Mutational analysis of a minibinder against the fluoride channel FluC

The starting design is an 84-residue minibinder that lays two helices against a largely helical surface of its target, the fluoride-specific ion channel FluC from Demequina.

Target sequence: MTTLTWILAALACGLGATMRYGIAHLDPEPRFPWTTVVSNAIGSAVLGAVAAALGSGASTSVGLVVGAGFAGGLTTFSTLAVDAVVLLHERRTSAFWWYLGGTLTVGVLAAFAGFAVWSTATA

Starting binder sequence: NEAKEFVKILINIAKGFLIVEREFLIRVVSINKAILSIHHHHHPHSPSLLTIILEIGIKEEEKDIKDIDLIYKLLEEIEEELDQ

A model of the two together, with the target as the first chain:
Amino acid sequence: MTTLTWILAALACGLGATMRYGIAHLDPEPRFPWTTVVSNAIGSAVLGAVAAALGSGASTSVGLVVGAGFAGGLTTFSTLAVDAVVLLHERRTSAFWWYLGGTLTVGVLAAFAGFAVWSTATA
Amino acid sequence: NEAKEFVKILINIAKGFLIVEREFLIRVVSINKAILSIHHHHHPHSPSLLTIILEIGIKEEEKDIKDIDLIYKLLEEIEEELDQ
Repeated sequence: MTTLTWILAALACGLGATMRYGIAHLDPEPRFPWTTVVSNAIGSAVLGAVAAALGSGASTSVGLVVGAGFAGGLTTFSTLAVDAVVLLHERRTSAFWWYLGGTLTVGVLAAFAGFAVWSTATA
Repeated sequence: NEAKEFVKILINIAKGFLIVEREFLIRVVSINKAILSIHHHHHPHSPSLLTIILEIGIKEEEKDIKDIDLIYKLLEEIEEELDQ
């Protein structure tokens, strides 16, 4: 992996993280962490499309810049984990399960959608 | 006790993901700070969209690193409680 590829991946990650910040500001005092679900869904769709692109011959550099960089900055496992812990500490067990189940379900569906869209558009 | 072992497996998987995410983020933050330093040196009187994007992104990435360290420590505490 070249120095240029790492620079592009870092810039893409910064952009993704900034977009995540902007999405979080749509609801700065949330009762439910839906903005994190949205950010992770968008990132999952991008990762699905990247997987399709790599499967059809796109360069590894695209995978690193767009997948690891941009989608990596837009998605966040650490924020997901913190939000889940907060819901449990607030004794909101129903919200905890809806958050984990919802994030997982929406993320998987988004990834399939991204994969399918890219595969169909480039067939 | 089979439930305990399954939870320990999940904890170790989560720890692995946290380590990888942390290493990646540290490298990205270092690169983006270097880019900002070079940009400011060449354009000290002209704040740009690039500057704003990278400053916000770095702040969020550094927050993510702190959250990773917190969750990693919490996972270790949970694992120790399971051994009691």

The binder's first helix covers a mostly nonpolar stretch from target Trp6 to Cys13 and also reaches Phe77. Its second runs past target Leu15, Thr18 and Tyr21 to Val82 and Val85, with binder Glu60 and Asp64 forming salt bridges to target Arg20. All structures and all effects on binding are computed rather than measured. Each mutant is built on and compared with the template, the best design so far.

1. V28M replaces a first-helix valine that rests against target Ala10 and Cys13. For binding the target, the mutation is predicted to be beneficial, and it enters the template. Met28 keeps both contacts and adds target Trp6 and Ala9, suggesting that a longer, flexible side chain covers this nonpolar patch more fully.

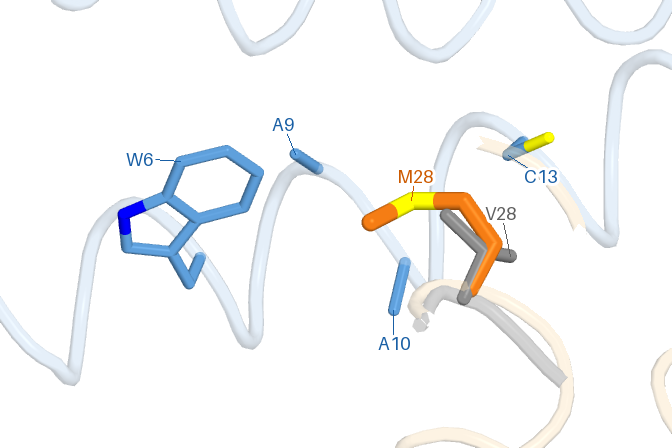
V28M, with the old side chain in gray, the new one in orange, and target Trp6, Ala9, Ala10 and Cys13 in blue. These views use one predicted model apiece and draw its polar contacts as dashes; some don't hold up in repeat predictions, and the text doesn't count them.

2. N32H, K59E and D67N alter an asparagine hydrogen-bonded to the backbone of target Ala10, a lysine without lasting target contact, and an aspartate against target Val82. Together they are expected to lower affinity sharply, and the template stands. His32 keeps the bond and adds target Cys13, but binder Ile31 loses target Trp6 and Ile7. The bulkier ring may disturb neighboring packing, although its effect is not isolated.

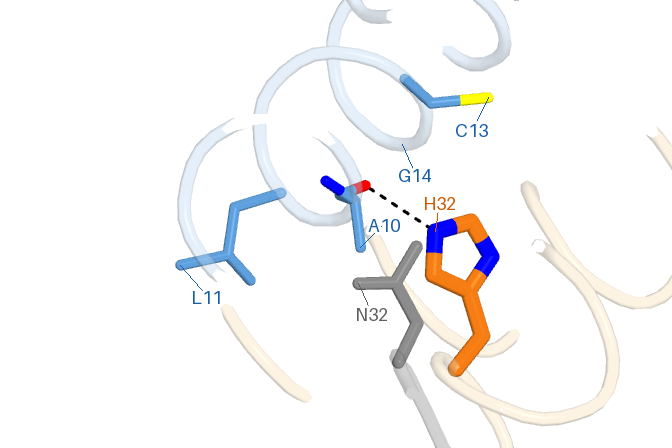
N32H beside target Ala10, Leu11, Cys13 and Gly14.

3. F17I, D67N and L70F change three binder residues, of which only Asp67 steadily touches the target, at Val82. The combination is predicted to improve binding and is carried forward. Ile17 meets target Phe77, Asn67 adds target Ser78, and Phe70 only grazes Val82. Wider coverage of this region may explain the gain, but no single mutation can be credited.

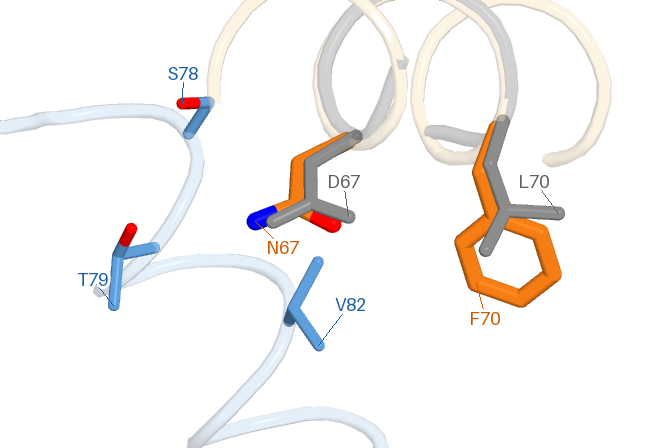
D67N and L70F near target Ser78, Thr79 and Val82.

4. E21F, F24K and I31L affect the first helix, where Glu21 brushes target Thr76 to Ser78, Phe24 contacts target Ala68, and Ile31 covers target Trp6, Ile7 and Ala10. The mutant is predicted to bind far more weakly than the template and is dropped. It cannot be placed reliably on the target, so contacts offer no explanation. A charged lysine at a nonpolar contact is one possible cost.

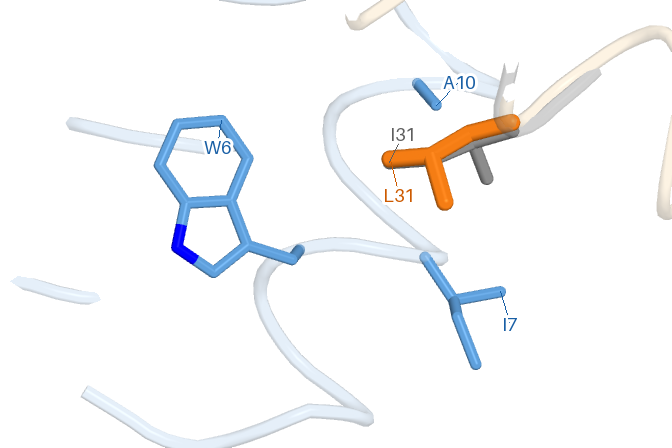
I31L with target Trp6, Ile7 and Ala10.

5. I68A shortens a second-helix isoleucine lying against target Ser78. In the model, the binder carrying it outperforms the template and succeeds it. Ala68 scarcely reaches the serine, while binder Glu21 gains hydrogen bonds to target Ser78 and the Phe77 backbone. Removing bulk seems to let a polar group from the other helix settle in.

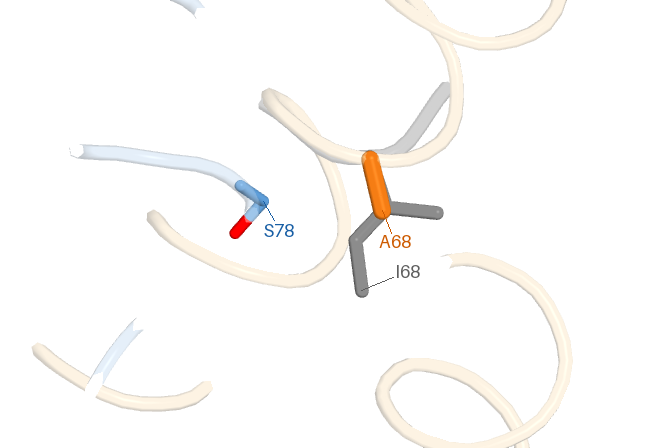
I68A beside target Ser78.

6. M28V restores valine in place of the methionine spanning target Trp6, Ala9, Ala10 and Cys13. Following this reversal, the modelled complex is less stable, so methionine stays. Val28 reaches only target Ala10 and Cys13. Binder Phe24 regains contact with Trp6, apparently without making up for the loss.

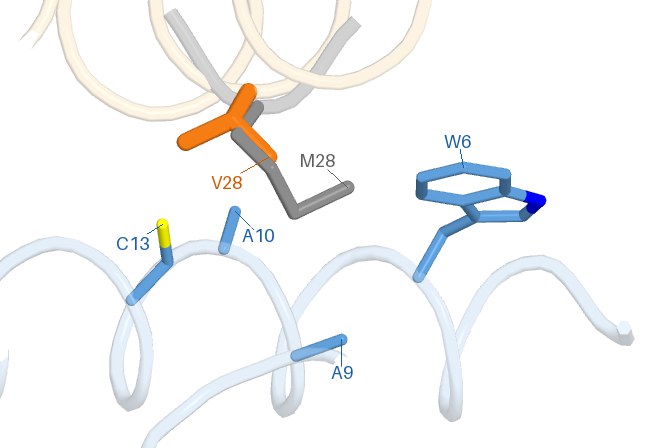
M28V with target Trp6, Ala9, Ala10 and Cys13.

7. I71H replaces an isoleucine seated on target Ala81 and Val82. As far as predicted binding goes, it is strongly detrimental and is not kept. His71 retains only Val82, and the binder shifts: its Ala14, Ile17 and Leu18 leave target Phe77, while contacts appear at target Leu88 and Phe96. A polar ring seems poorly suited to this aliphatic patch.

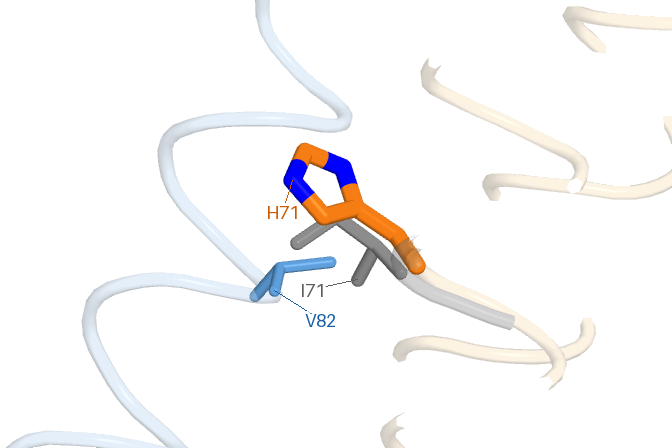
I71H near target Val82, with the old binder superimposed on the new pose.

8. N32H, E61L and L74V replace residues bonded to the backbone of target Ala10, bonded to that of Gly14, and touching Val85, respectively. They are expected to reduce affinity greatly and are discarded. His32 bonds to both backbone sites, Leu61 contacts target Cys13 and Ala17, and Val74 falls short of the target. Losing the glutamate's bond or the Val85 contact could contribute, as could the histidine shared with mutant 2.

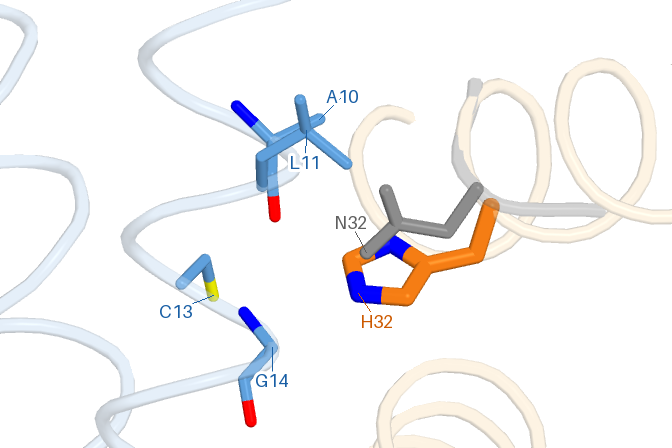
N32H with target Ala10, Leu11, Cys13 and Gly14.

9. A3Y enlarges a residue near the binder's N-terminus that has no stable target contact. It is expected to make little difference to binding, and the template is retained. Tyr3 likewise finds no partner, which plausibly explains the result.

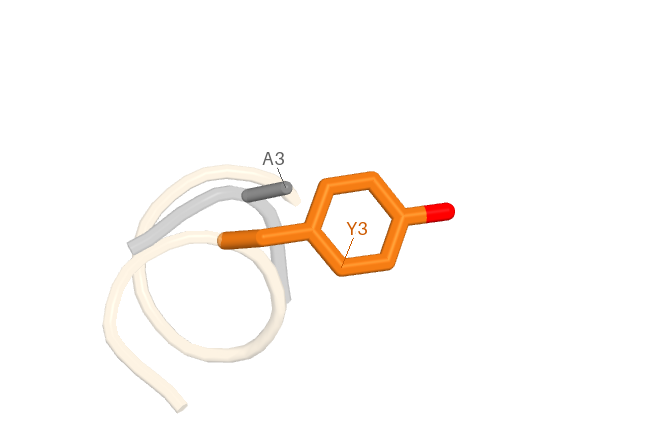
A3Y, with no target residue close enough to be drawn.

10. M28I exchanges the methionine on target Trp6, Ala9, Ala10 and Cys13 for a branched residue. This mutant is predicted to bind more weakly than the template and is set aside. Like valine, Ile28 misses Trp6 and Ala9, so reach appears to matter beyond hydrophobicity alone.

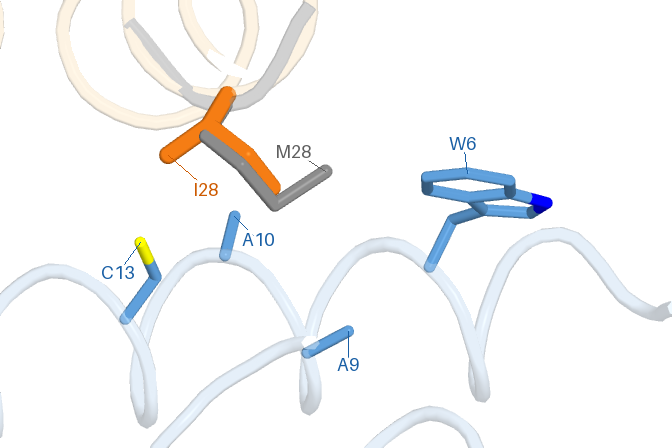
M28I beside target Trp6, Ala9, Ala10 and Cys13.

11. E21Y replaces the glutamate hydrogen-bonded to target Phe77 and Ser78. The resulting binder is computed to underperform the template, so glutamate remains. Tyr21 bonds to target Thr76, Ser78 and the Phe77 backbone, but not to the Ser78 backbone. Binder Ala14 and Leu18 also lose contacts here, suggesting that the ring fits less snugly.

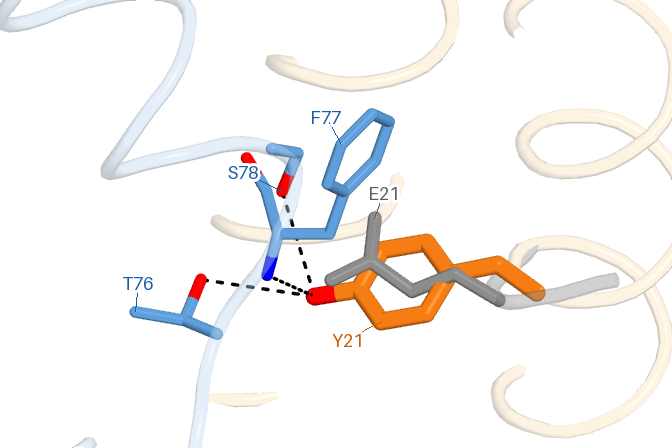
E21Y with target Thr76, Phe77 and Ser78.

12. E81A removes a charge near the binder's C-terminus, at a position without persistent target contact. The complex is predicted to be about equally stable afterward, and the template is unchanged. Binder Ala81 also stays clear of the target, and a lost contact between binder Ile31 and target Ile7 seems to cost little.

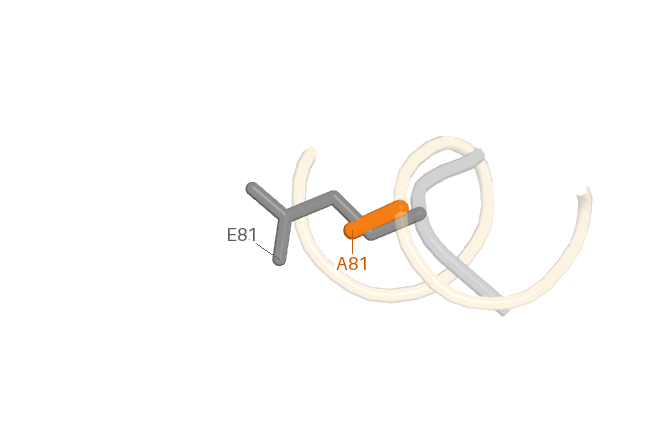
E81A, with no target residue near enough to appear.

13. I56V trims an isoleucine resting on target Thr18 and Tyr21. For binding, the mutation is predicted to be neutral, and it is not adopted. Val56 holds both contacts, so the extra carbon appears dispensable.

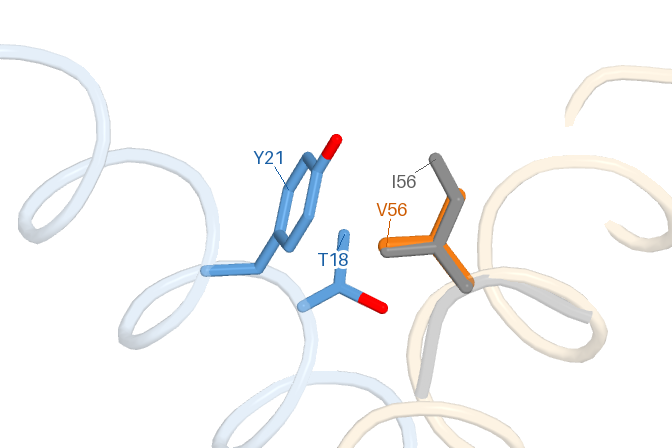
I56V beside target Thr18 and Tyr21.

14. A68K puts a long, charged side chain where alanine just skims target Ser78. It is expected to lower affinity severely, and alanine stays. Lys68 hydrogen-bonds to the serine, but binder Ala14 and Ile17 lose target Phe77, and binder Leu18 loses Ser78. As with isoleucine, bulk here may hinder the first helix from seating.

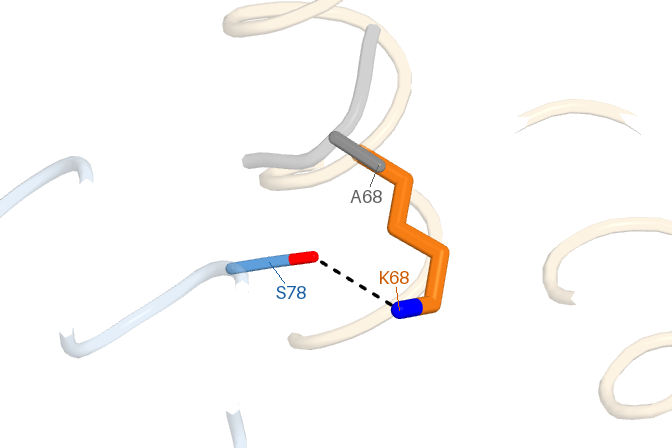
A68K beside target Ser78.

15. E60A, E61R and I71L change the glutamate paired with target Arg20, the glutamate bonded to target Gly14, and the isoleucine on target Ala81 and Val82. The set is predicted to impair binding and is not retained. Ala60 loses the salt bridge, Arg61 touches target Cys13 and Ala17 without the backbone bond, and Leu71 keeps only Ala81. Less negative charge near Arg20 is a plausible cause, though the mutations are not tested separately.

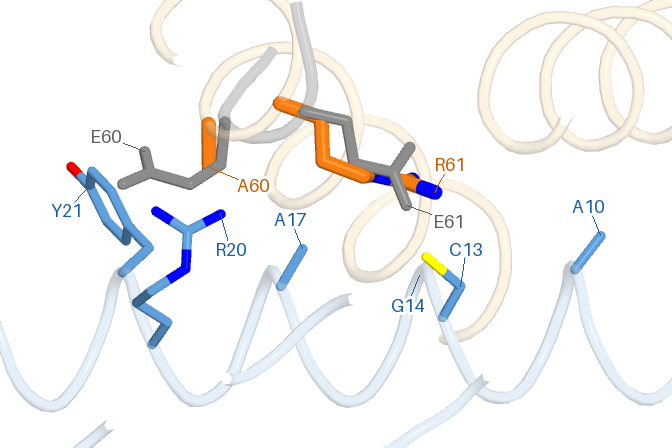
E61R and E60A with target Ala10, Cys13, Gly14, Ala17, Arg20 and Tyr21.

16. I53T, E61F and D64W replace an isoleucine on target Leu15, the glutamate bonded to target Gly14, and an aspartate linking target Arg20, Thr76 and Thr79. The mutant is expected to show much weaker binding than the template, which stands. Thr53 loses Leu15, while Phe61 and Trp64 both lie against target Ala17, among other residues. Their aromatic packing may be a poor substitute for the lost salt bridge and hydrogen bonds.

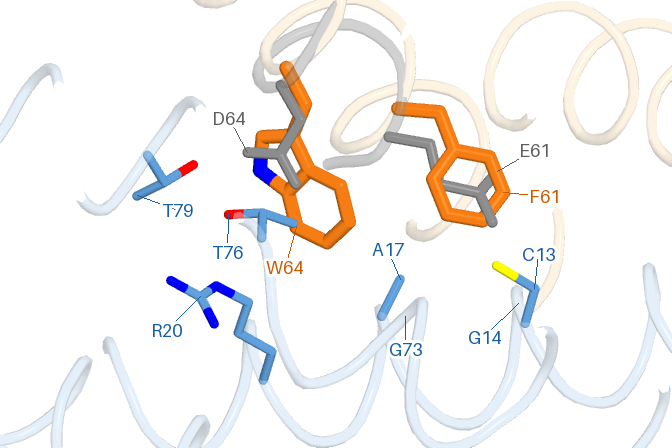
D64W and E61F with target Cys13, Gly14, Ala17, Arg20, Gly73, Thr76 and Thr79.

17. L54F enlarges a leucine touching target Leu11. In modelled binding, this binder roughly matches the template and does not replace it. Phe54 adds target Gly14 and Leu15, but binder Ile53 loses Leu15 and binder Glu61 loses its bond to Gly14. Gains and losses seem to cancel.

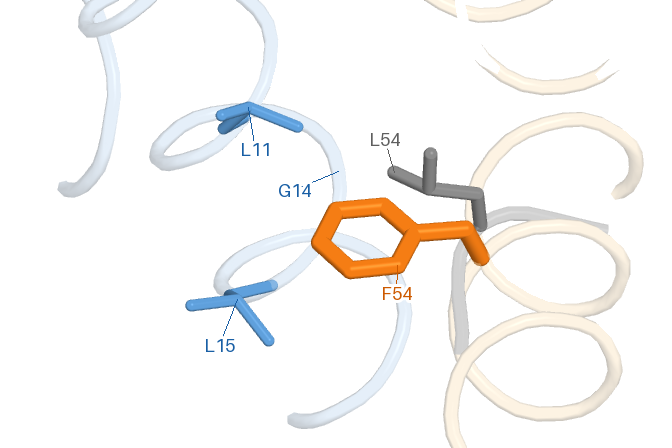
L54F beside target Leu11, Gly14 and Leu15.

The best design is mutant 5, which carries F17I, V28M, D67N, I68A and L70F. Its interface is modelled with confidence, and it is predicted to bind far better than the starting design.

Final binder sequence: NEAKEFVKILINIAKGILIVEREFLIRMVSINKAILSIHHHHHPHSPSLLTIILEIGIKEEEKDIKNADFIYKLLEEIEEELDQ

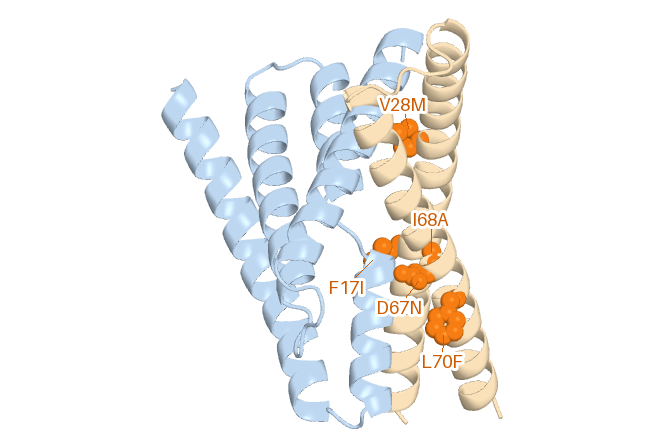
The final complex, with the target in pale blue, the binder in pale orange, and side chains that differ from the start as orange spheres.

The predictions favor a binder that covers the target's nonpolar patches while satisfying the polar groups between them. On the first helix, this means a long, flexible Met28 reaching target Trp6 and Ala9, accompanied by Ile31 and Asn32. Binder Ala14, Ile17 and Leu18 supply nonpolar contact with target Phe77, and Glu21 bonds to target Phe77 and Ser78, apparently given room by a small residue at binder position 68. On the second helix, the favored design keeps acidic Glu60 and Asp64 at target Arg20, Glu61 at target Gly14, Asn67 at target Thr79, and aliphatic Ile71 and Leu74 on target Ala81, Val82 and Val85, although most of these are tested only in combination. The predictions disfavor valine or isoleucine at binder position 28, tyrosine at 21, bulk at 68, histidine at 71, and combinations that introduce His32 or strip the acidic cluster.